Interviewer: Which surface of the target does this binder cover?

Designer: A patch made of a short stretch of helix, neighbouring strands and several proline-bearing loops. The target is an Activator of Hsp90 ATPase homologue 1/2-like C-terminal domain-containing protein from Actinomycetes, possibly just one domain of it. Every structure and effect described here comes from computational prediction, not measurement.

Interviewer: The target sequence is: MDVTDLDPAEVFSVSHDLPHPPAAVFAAFTDPDRLAAWFGPQGWSVPRESVVLEPRPGGRRDFLMVSDADPRQVVPVRSTCLRLEQDALLEAREVLPGPDGEPSGPHVLQRVELLATGDGGTLLVVSQGPLPAAVHEGAAAGWRSSFARLEALLAAG

The starting design, a 64-residue minibinder, is: MSKETKEAIEATVEEAKERGLSDKSIEKLIEKMIEMAKDYDAEEAKPIFKLMLYNFVIAELAQQ

Computed backbone of the complex, before any changes:
């Protein structure tokens, strides 16, 4: 099952144009050093030592987001890679936290598409679900903030 | 709303206070949880309340 099989009302998508080739964008999602350097909204960081990233079907994709302002504030990301197509597609299944914060909640699908554009760029599209509409705006805003950090990583080389 | 849902909202609010969300942010979180709860039973709502809490914490601390 992938996100395209879900009820569209329970899926949000965000997109972003990047003036970098799909291979560079793909590496930013699949190299643990790069992922740790850019991922997360403004004001949050991913400690490199928290990253377990096995970019293959069935591999782990786990990390923590830690607030820069208050290091006691930690948001874990726990997921399994489902499908990867080199320089084009990353799909994963995330486990939402349960009431006490452990990864025992419902599963959501995440799809990252990299579409080559003219002049060597990439249209990055992130889709996630099933999620109720009430959380879509906040989740999308978080991704948009993260895209600015991705741009900064890619611009630095 | 059911007693179970009300208890889940209260538990989420207590965690929001422990995480240091402002009173204004907690009021907004409560409003959103109540609105979402109209369409979900308690067991469906609990993990979504947790996700909402995380989103509020992320947004509040991003502005500090």
């Amino acid at each position: 099952m992938d996100v395209t099989d879900l009820d569209p009302a329970e899926v949000f998508s965000v997109s972003h144009d990047l003036p970098h080739p799909p291979a560079a964008v793909f590496a930013a999602f699949t190299d643990p050093d790069r992922l740790a350097a850019w991922f997360g909204p403004q004001g949050w960081s991913v400690p490199r030592e928290s990253v377990v990233l096995e970019p293959r079907p069935g591999g782990r994709r786990d990390f923590l987001m830690v607030s820069d302002a208050d290091p006691r504030q930690v948001v874990p990301v726990r997921s399994t890679c489902l499908r990867l197509e080199q320089d084009a597609l990353l799909e994963a299944r995330e486990v939402l936290p349960g009431p006490d914060g452990e990864p025992s909640g419902p599963h959501v699908l995440q799809r990252v598409e990299l579409l080559a554009t003219g002049d060597g760029g990439t249209l990055l599209v992130v889709s996630q679900g099933p999620l109720p509409a009430a959380v879509h705006e906040g989740a999308a805003a978080g991704w948009r903030s993260s895209f600015a950090r991705l741009e900064a990583l890619l611009a630095a080389g | 709303m059911s007693k179970e849902t009300k208890e889940a909202i209260e538990a989420t609010v207590e965690e929001a206070k422990e995480r240091g969300l402002s009173d204004k942010s907690i009021e907004k979180l409560i409003e959103k949880m109540i609105e979402m709860a109209k369409d979900y039973d308690a067991e469906e709502a609990k993990p979504i309340f947790k996700l909402m809490l995380y989103n509020f914490v992320i947004a509040e601390l991003a502005q500090q």

Each step edits the incumbent, meaning the best design so far. Is N55Q predicted to strengthen the binder's hold on the target?

Designer: Yes, predicted binding is far stronger, and this becomes the incumbent. N55, on the binder's third helix, only grazes target V135, G138 and A139. Glutamine packs against V135 and G138 and hydrogen bonds to the V135 backbone. Its extra methylene probably brings the amide within reach of the target's helix.

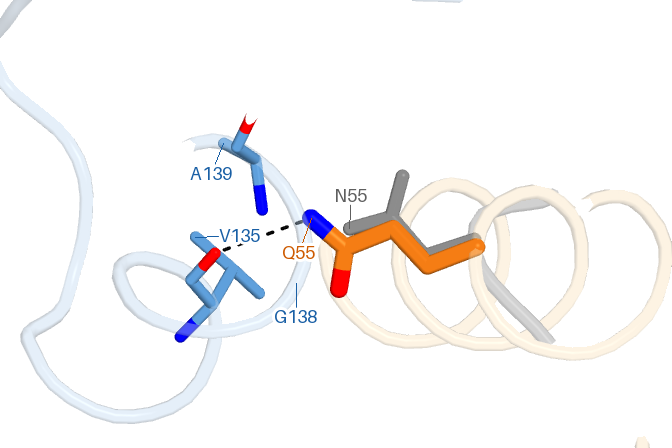
N55Q beside target V135, G138 and A139, with the old side chain gray, the new one orange and target residues blue. Each close-up shows one of several predicted models, with close polar atoms joined by dashes; the description keeps to bonds found in a majority of the models.

Interviewer: Is K50T beneficial, detrimental or neutral?

Designer: Neutral in the prediction, so the incumbent stays. On the third helix, lysine rests against target P97, while threonine meets G98 and P99. Elsewhere, hydrogen bonds to the target's backbone appear and other contacts disappear, so the changes may offset each other.

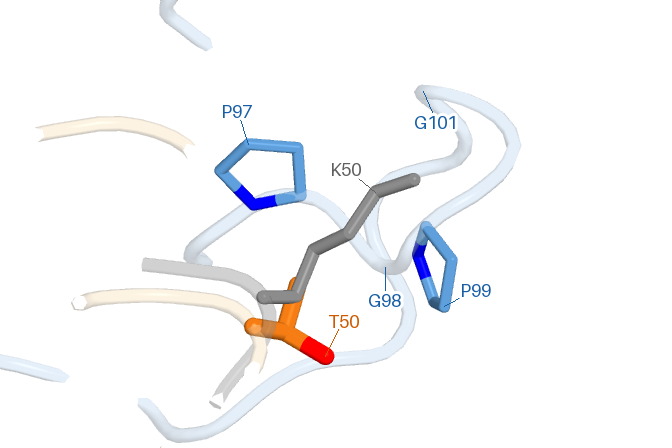
K50T with target P97, G98, P99 and G101.

Interviewer: Does R19N undermine what the incumbent does well?

Designer: Yes, the prediction is far worse. R19, on the binder's first helix, packs against target Q73 and hydrogen bonds to it. With asparagine, the binder cannot be placed reliably, so there are no new contacts to read. The side chain may simply be too short.

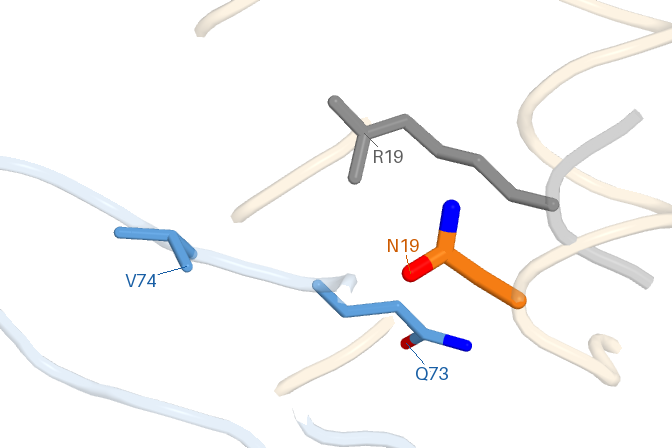
R19N with target Q73 and V74.

Interviewer: Would you tag Q64N as better, worse or a tie?

Designer: A predicted tie, so it is not kept. This is the binder's last residue, and neither amide makes lasting contact with the target.

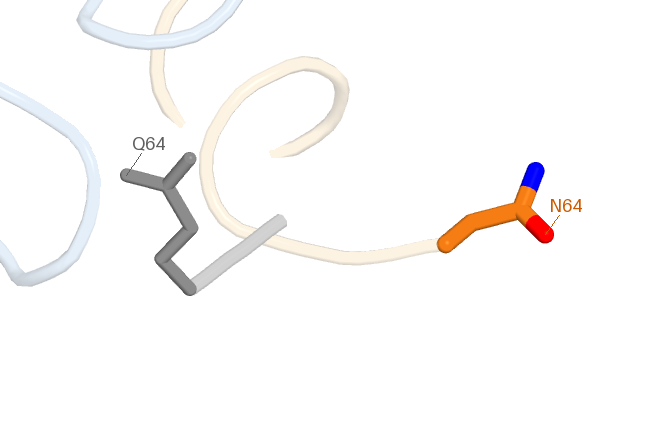
Q64N, with the old binder laid onto the new pose and no target residue near enough to draw.

Interviewer: Is P47L expected to tighten binding?

Designer: No, predicted binding gets far weaker. Both residues, on the third helix, lie against target P106. Binder L51 gains contact with target L96, while binder M52 loses target V135. That exchange hardly explains so large a drop. Proline's rigid ring may help set the geometry of this part of the helix.

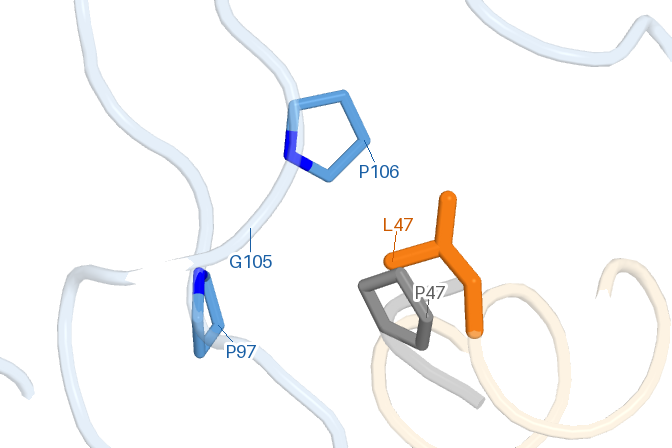
P47L with target P97, G105 and P106.

Interviewer: Which label fits Q55S: beneficial, detrimental or neutral?

Designer: Detrimental, as modelled. Glutamine's packing and its hydrogen bond to the backbone of target V135 give way to a faint touch on target G138. Serine can form hydrogen bonds too, which suggests that polarity is of little use here without length.

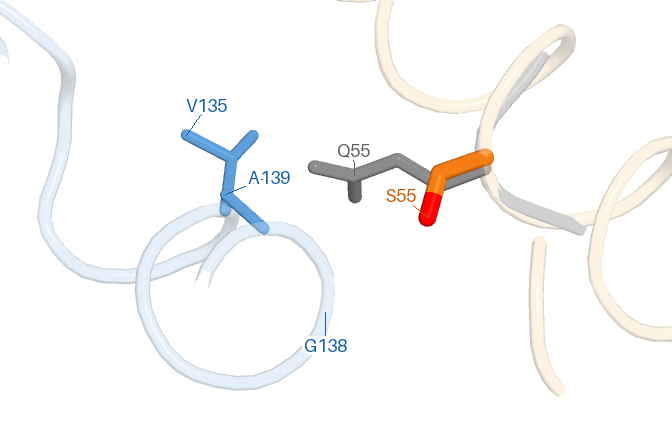
Q55S with target V135, G138 and A139.

Interviewer: Does Y40T undercut the incumbent?

Designer: No, it is predicted to keep pace, and the incumbent stands. Y40, in a binder loop, leans on target P132, whereas threonine has no stable contact. The ring's contribution appears dispensable in this design.

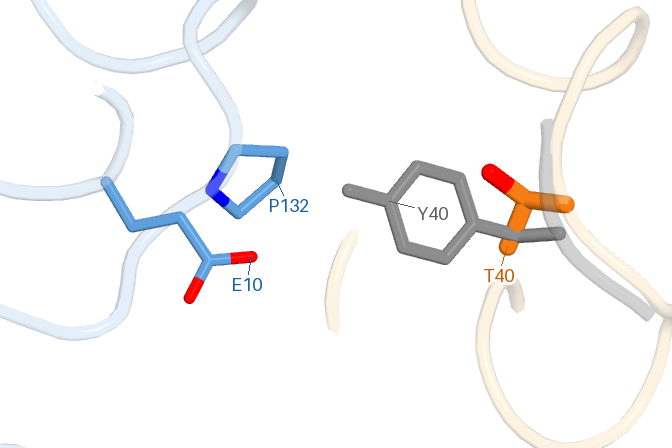
Y40T with target E10 and P132.

Interviewer: Better, worse or a tie for A62Y?

Designer: Far worse, by prediction. Alanine, late in the third helix, just brushes the target loop at Q42, G43 and W44. Tyrosine packs against Q42, so added contact is no guarantee of improvement. A bulky ring may keep the helix from settling close to that loop.

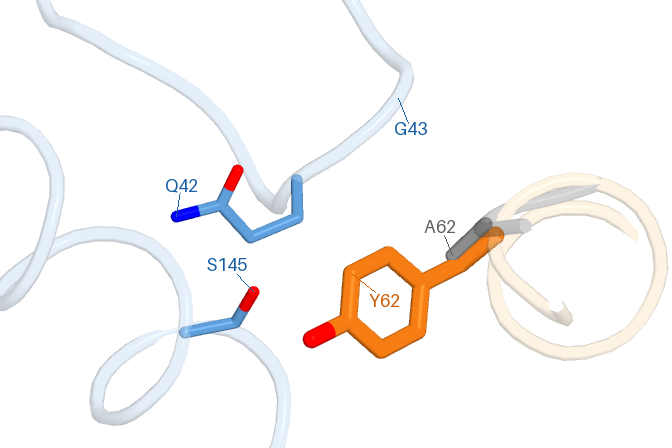
A62Y with target Q42, G43 and S145.

Interviewer: Does Q63N strengthen the predicted hold?

Designer: No, computed binding stays roughly where it was, and the glutamine remains. Neither residue engages the target steadily from the binder's tail, so shortening the side chain presumably has little to disturb.

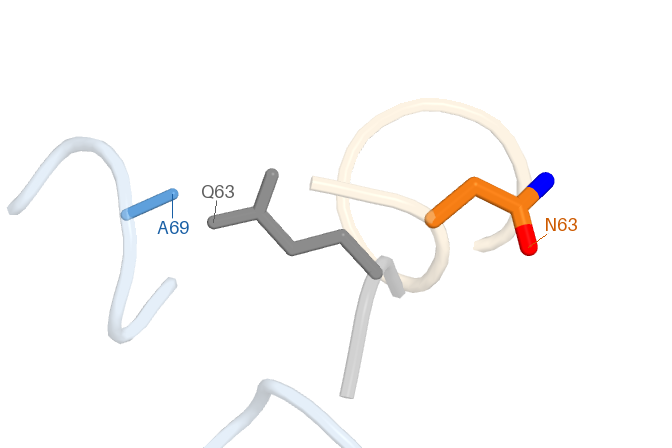
Q63N with target A69.

Interviewer: Would you call I58T beneficial, detrimental or neutral?

Designer: Detrimental in the prediction. From the third helix, isoleucine packs against target P41, W44 and V75. Threonine keeps P41 and W44, along with the backbone hydrogen bond to W44, but loses V75. A smaller, more polar side chain probably fills this hydrophobic patch less well.

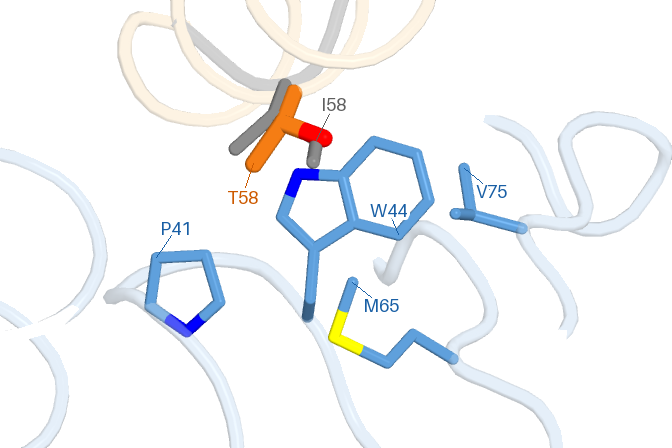
I58T with target P41, W44, M65 and V75.

Interviewer: Does I48Y undermine what the incumbent has?

Designer: No, it is predicted to build on it, and becomes the incumbent. Isoleucine, on the third helix, reaches only target P132, while tyrosine spans L96, P106 and P132. Binder M36 also shifts from target A134 to P132. Aromatic rings pack well against prolines, which plausibly accounts for the gain.

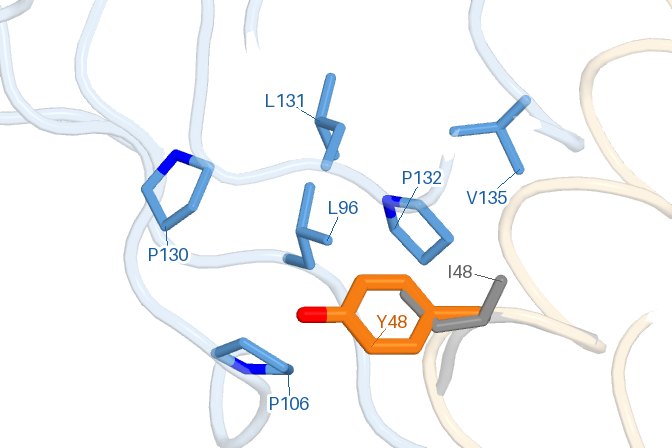
I48Y with target L96, P106, P130, L131, P132 and V135.

Interviewer: How would you tag Q55V: better, worse or a tie?

Designer: Worse, as computed. Valine keeps contact with target G138 but loses the packing and hydrogen bond at V135. Binder K32 also loses a hydrogen bond to the backbone of target A134, and new packing elsewhere does not compensate. With asparagine, serine and valine all behind glutamine, this position seems to need both reach and a polar tip.

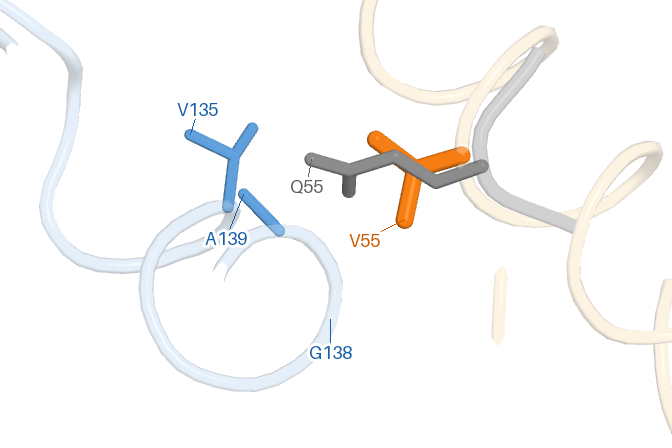
Q55V with target V135, G138 and A139.

Interviewer: Is Y54D predicted to strengthen binding?

Designer: Yes, modelled binding is stronger, and this is the new incumbent. Tyrosine, on the third helix, lies against target V75 and P97, and aspartate keeps only V75. Binder V57 gains target Q73, while binder K46 loses target P99. The contacts do not clearly explain the gain, though removing the ring may let the helix seat more comfortably.

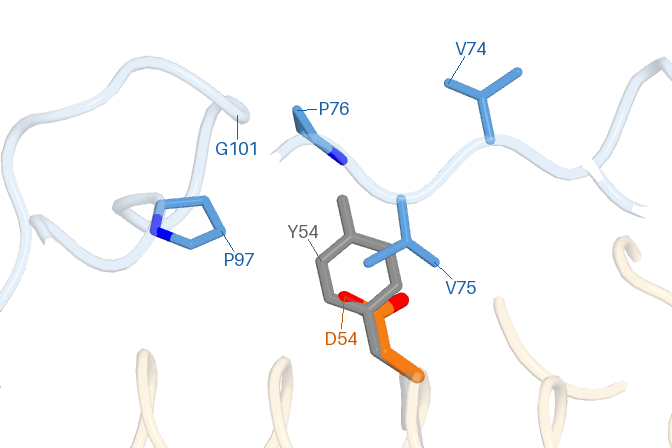
Y54D with target V74, V75, P76, P97 and G101.

Interviewer: Take Y48L and L61R together. Is that step beneficial, detrimental or neutral?

Designer: Strongly detrimental in the prediction. Both sit on the third helix. Leucine at 48 keeps target P132 but gives up L96 and P106. At 61, leucine touches target W44 and Q73, while arginine touches W44 and S67 and forms a salt bridge with D70. Losing the ring's broad coverage is a plausible cause, but the edits come together, so neither can take the blame alone.

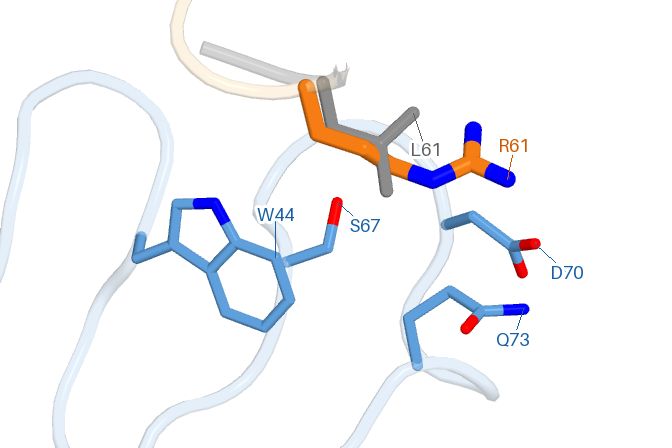
L61R with target W44, S67, D70 and Q73.

Interviewer: Does pairing M36V with M52L undermine the incumbent?

Designer: No, the pair improves on it in the prediction, and both are carried forward. On the second helix, M36 packs against target P132 and A134, which valine only skims. On the third, leucine at 52 keeps methionine's contact with target V135. Binder K32 gains packing on target A134 and a salt bridge to E137, while binder Q55 loses its packing on target V135. The shorter, less flexible side chains may allow a better fit around the target's helix, but their separate effects are unknown.

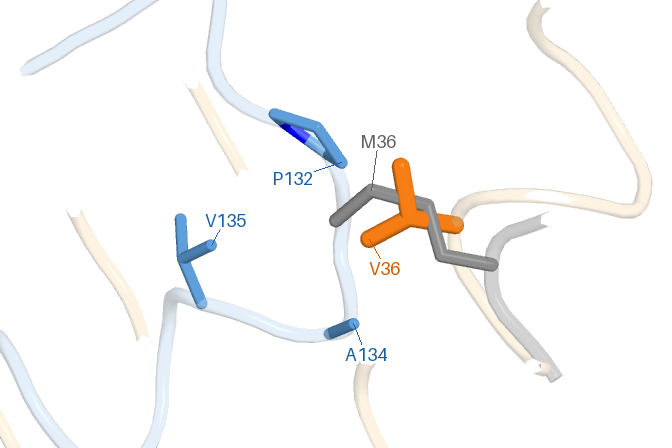
M36V with target P132, A134 and V135.

Interviewer: Is R19Y better, worse or a tie?

Designer: Predicted to be worse. Tyrosine still rests on target Q73 but lacks arginine's hydrogen bond to it, and binder V57 loses its contact with that residue too. Packing alone seems insufficient at position 19.

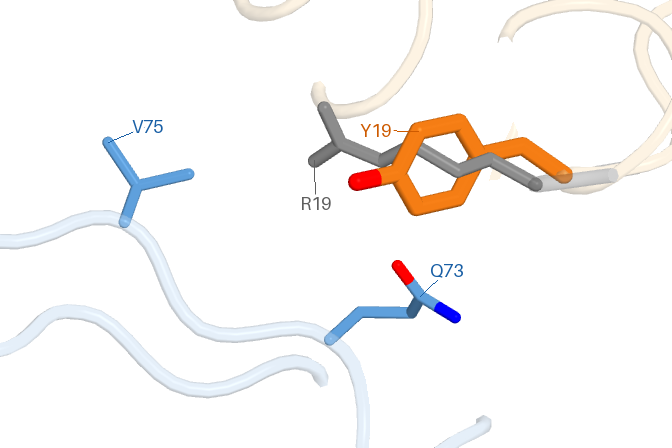
R19Y with target Q73 and V75.

Interviewer: Are D39E and L61M together expected to strengthen the hold?

Designer: No, predicted binding is about unchanged, so neither is kept. On the second helix, D39 has no lasting contact, and glutamate merely grazes target P132. Methionine at 61 keeps leucine's contacts with target W44 and Q73 and adds S67. Both edits preserve the side chain's character, which may be why the pair is tolerated.

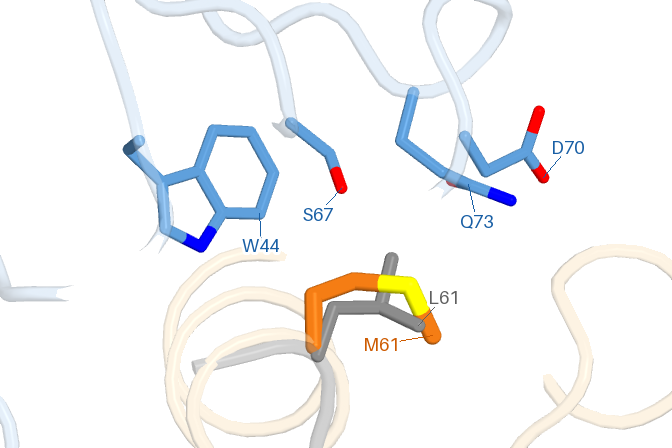
L61M with target W44, S67, D70 and Q73.

Interviewer: What is the label for D54E: beneficial, detrimental or neutral?

Designer: Neutral, as modelled, so aspartate stays. It packs against target V75, which glutamate hardly meets. Binder L61 gains target S67, and binder V57 loses target Q73. Either acid serves, suggesting that aspartate's advantage over tyrosine does not rest on that V57 contact.

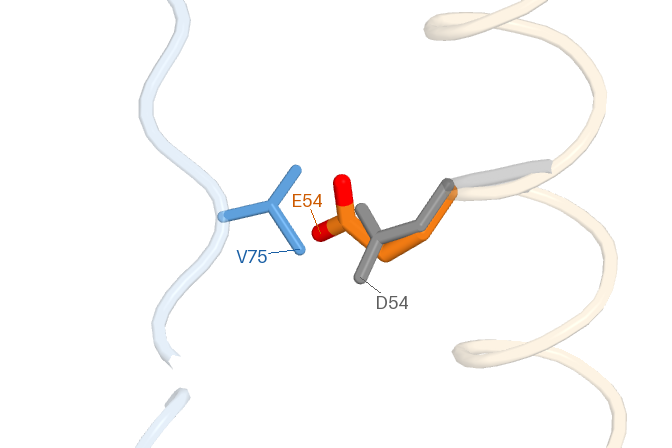
D54E with target V75.

Interviewer: Does R19K undermine the incumbent's strengths?

Designer: No, it keeps pace in the prediction, though arginine is retained. Lysine loses the packing on target Q73 but preserves the hydrogen bond. Given how asparagine and tyrosine fare, a long, flexible donor seems to suit this position. Positive charge may also matter, since arginine and lysine share it.

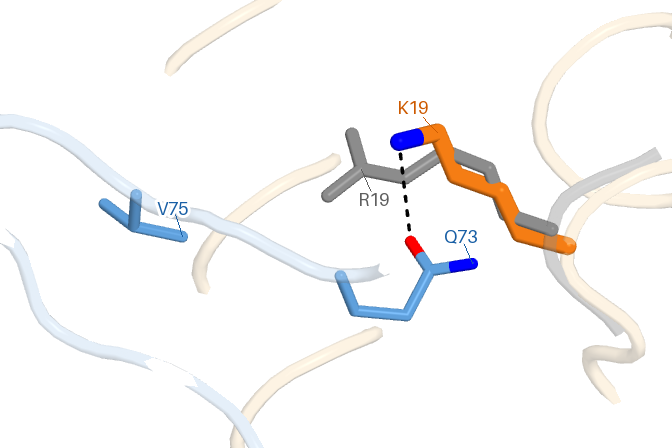
R19K with target Q73 and V75.

Interviewer: Which design ranks best overall?

Designer: The one carrying M36V, I48Y, M52L, Y54D and N55Q. It ranks far above the start and its interface is confidently predicted, though whether it really binds is unknown.

Its sequence is: MSKETKEAIEATVEEAKERGLSDKSIEKLIEKMIEVAKDYDAEEAKPYFKLLLDQFVIAELAQQ

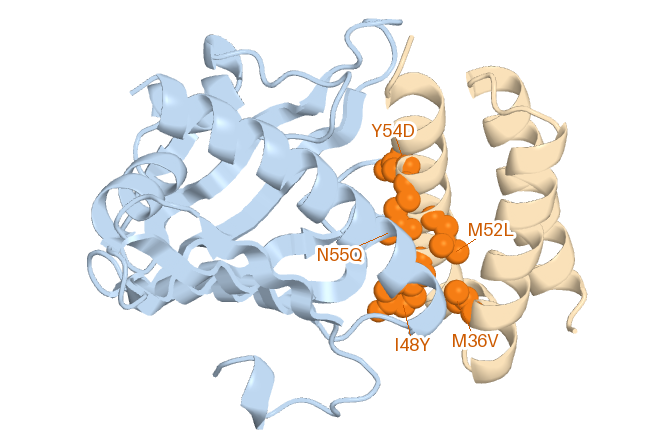
The whole final complex, with the target pale blue, the binder pale orange and side chains that differ from the start as orange spheres.

Interviewer: What does this target want from a binder?

Designer: The predictions favor an interface carried mainly by the binder's third helix. They prefer glutamine at 55 to reach the backbone of target V135, tyrosine at 48 to cover target L96, P106 and P132, and hydrophobic isoleucine at 58 against target P41, W44 and V75. Proline suits 47, small alanine suits 62, and an acidic residue does better than tyrosine at 54. Binder leucines 51 and 52 cover target V135, while leucine or methionine at 61 meets target W44.

Beyond that helix, they favor arginine or lysine at binder position 19 to hydrogen bond with target Q73. Valine at 36 is favored jointly with leucine at 52, accompanied by a salt bridge from binder K32 to target E137.

They disfavor shorter side chains at 55, threonine at 58, leucine at 47, a bulky ring at 62, asparagine or tyrosine at 19, and Y48L combined with L61R. The edits tried at binder positions 40, 50, 63 and 64 make little predicted difference.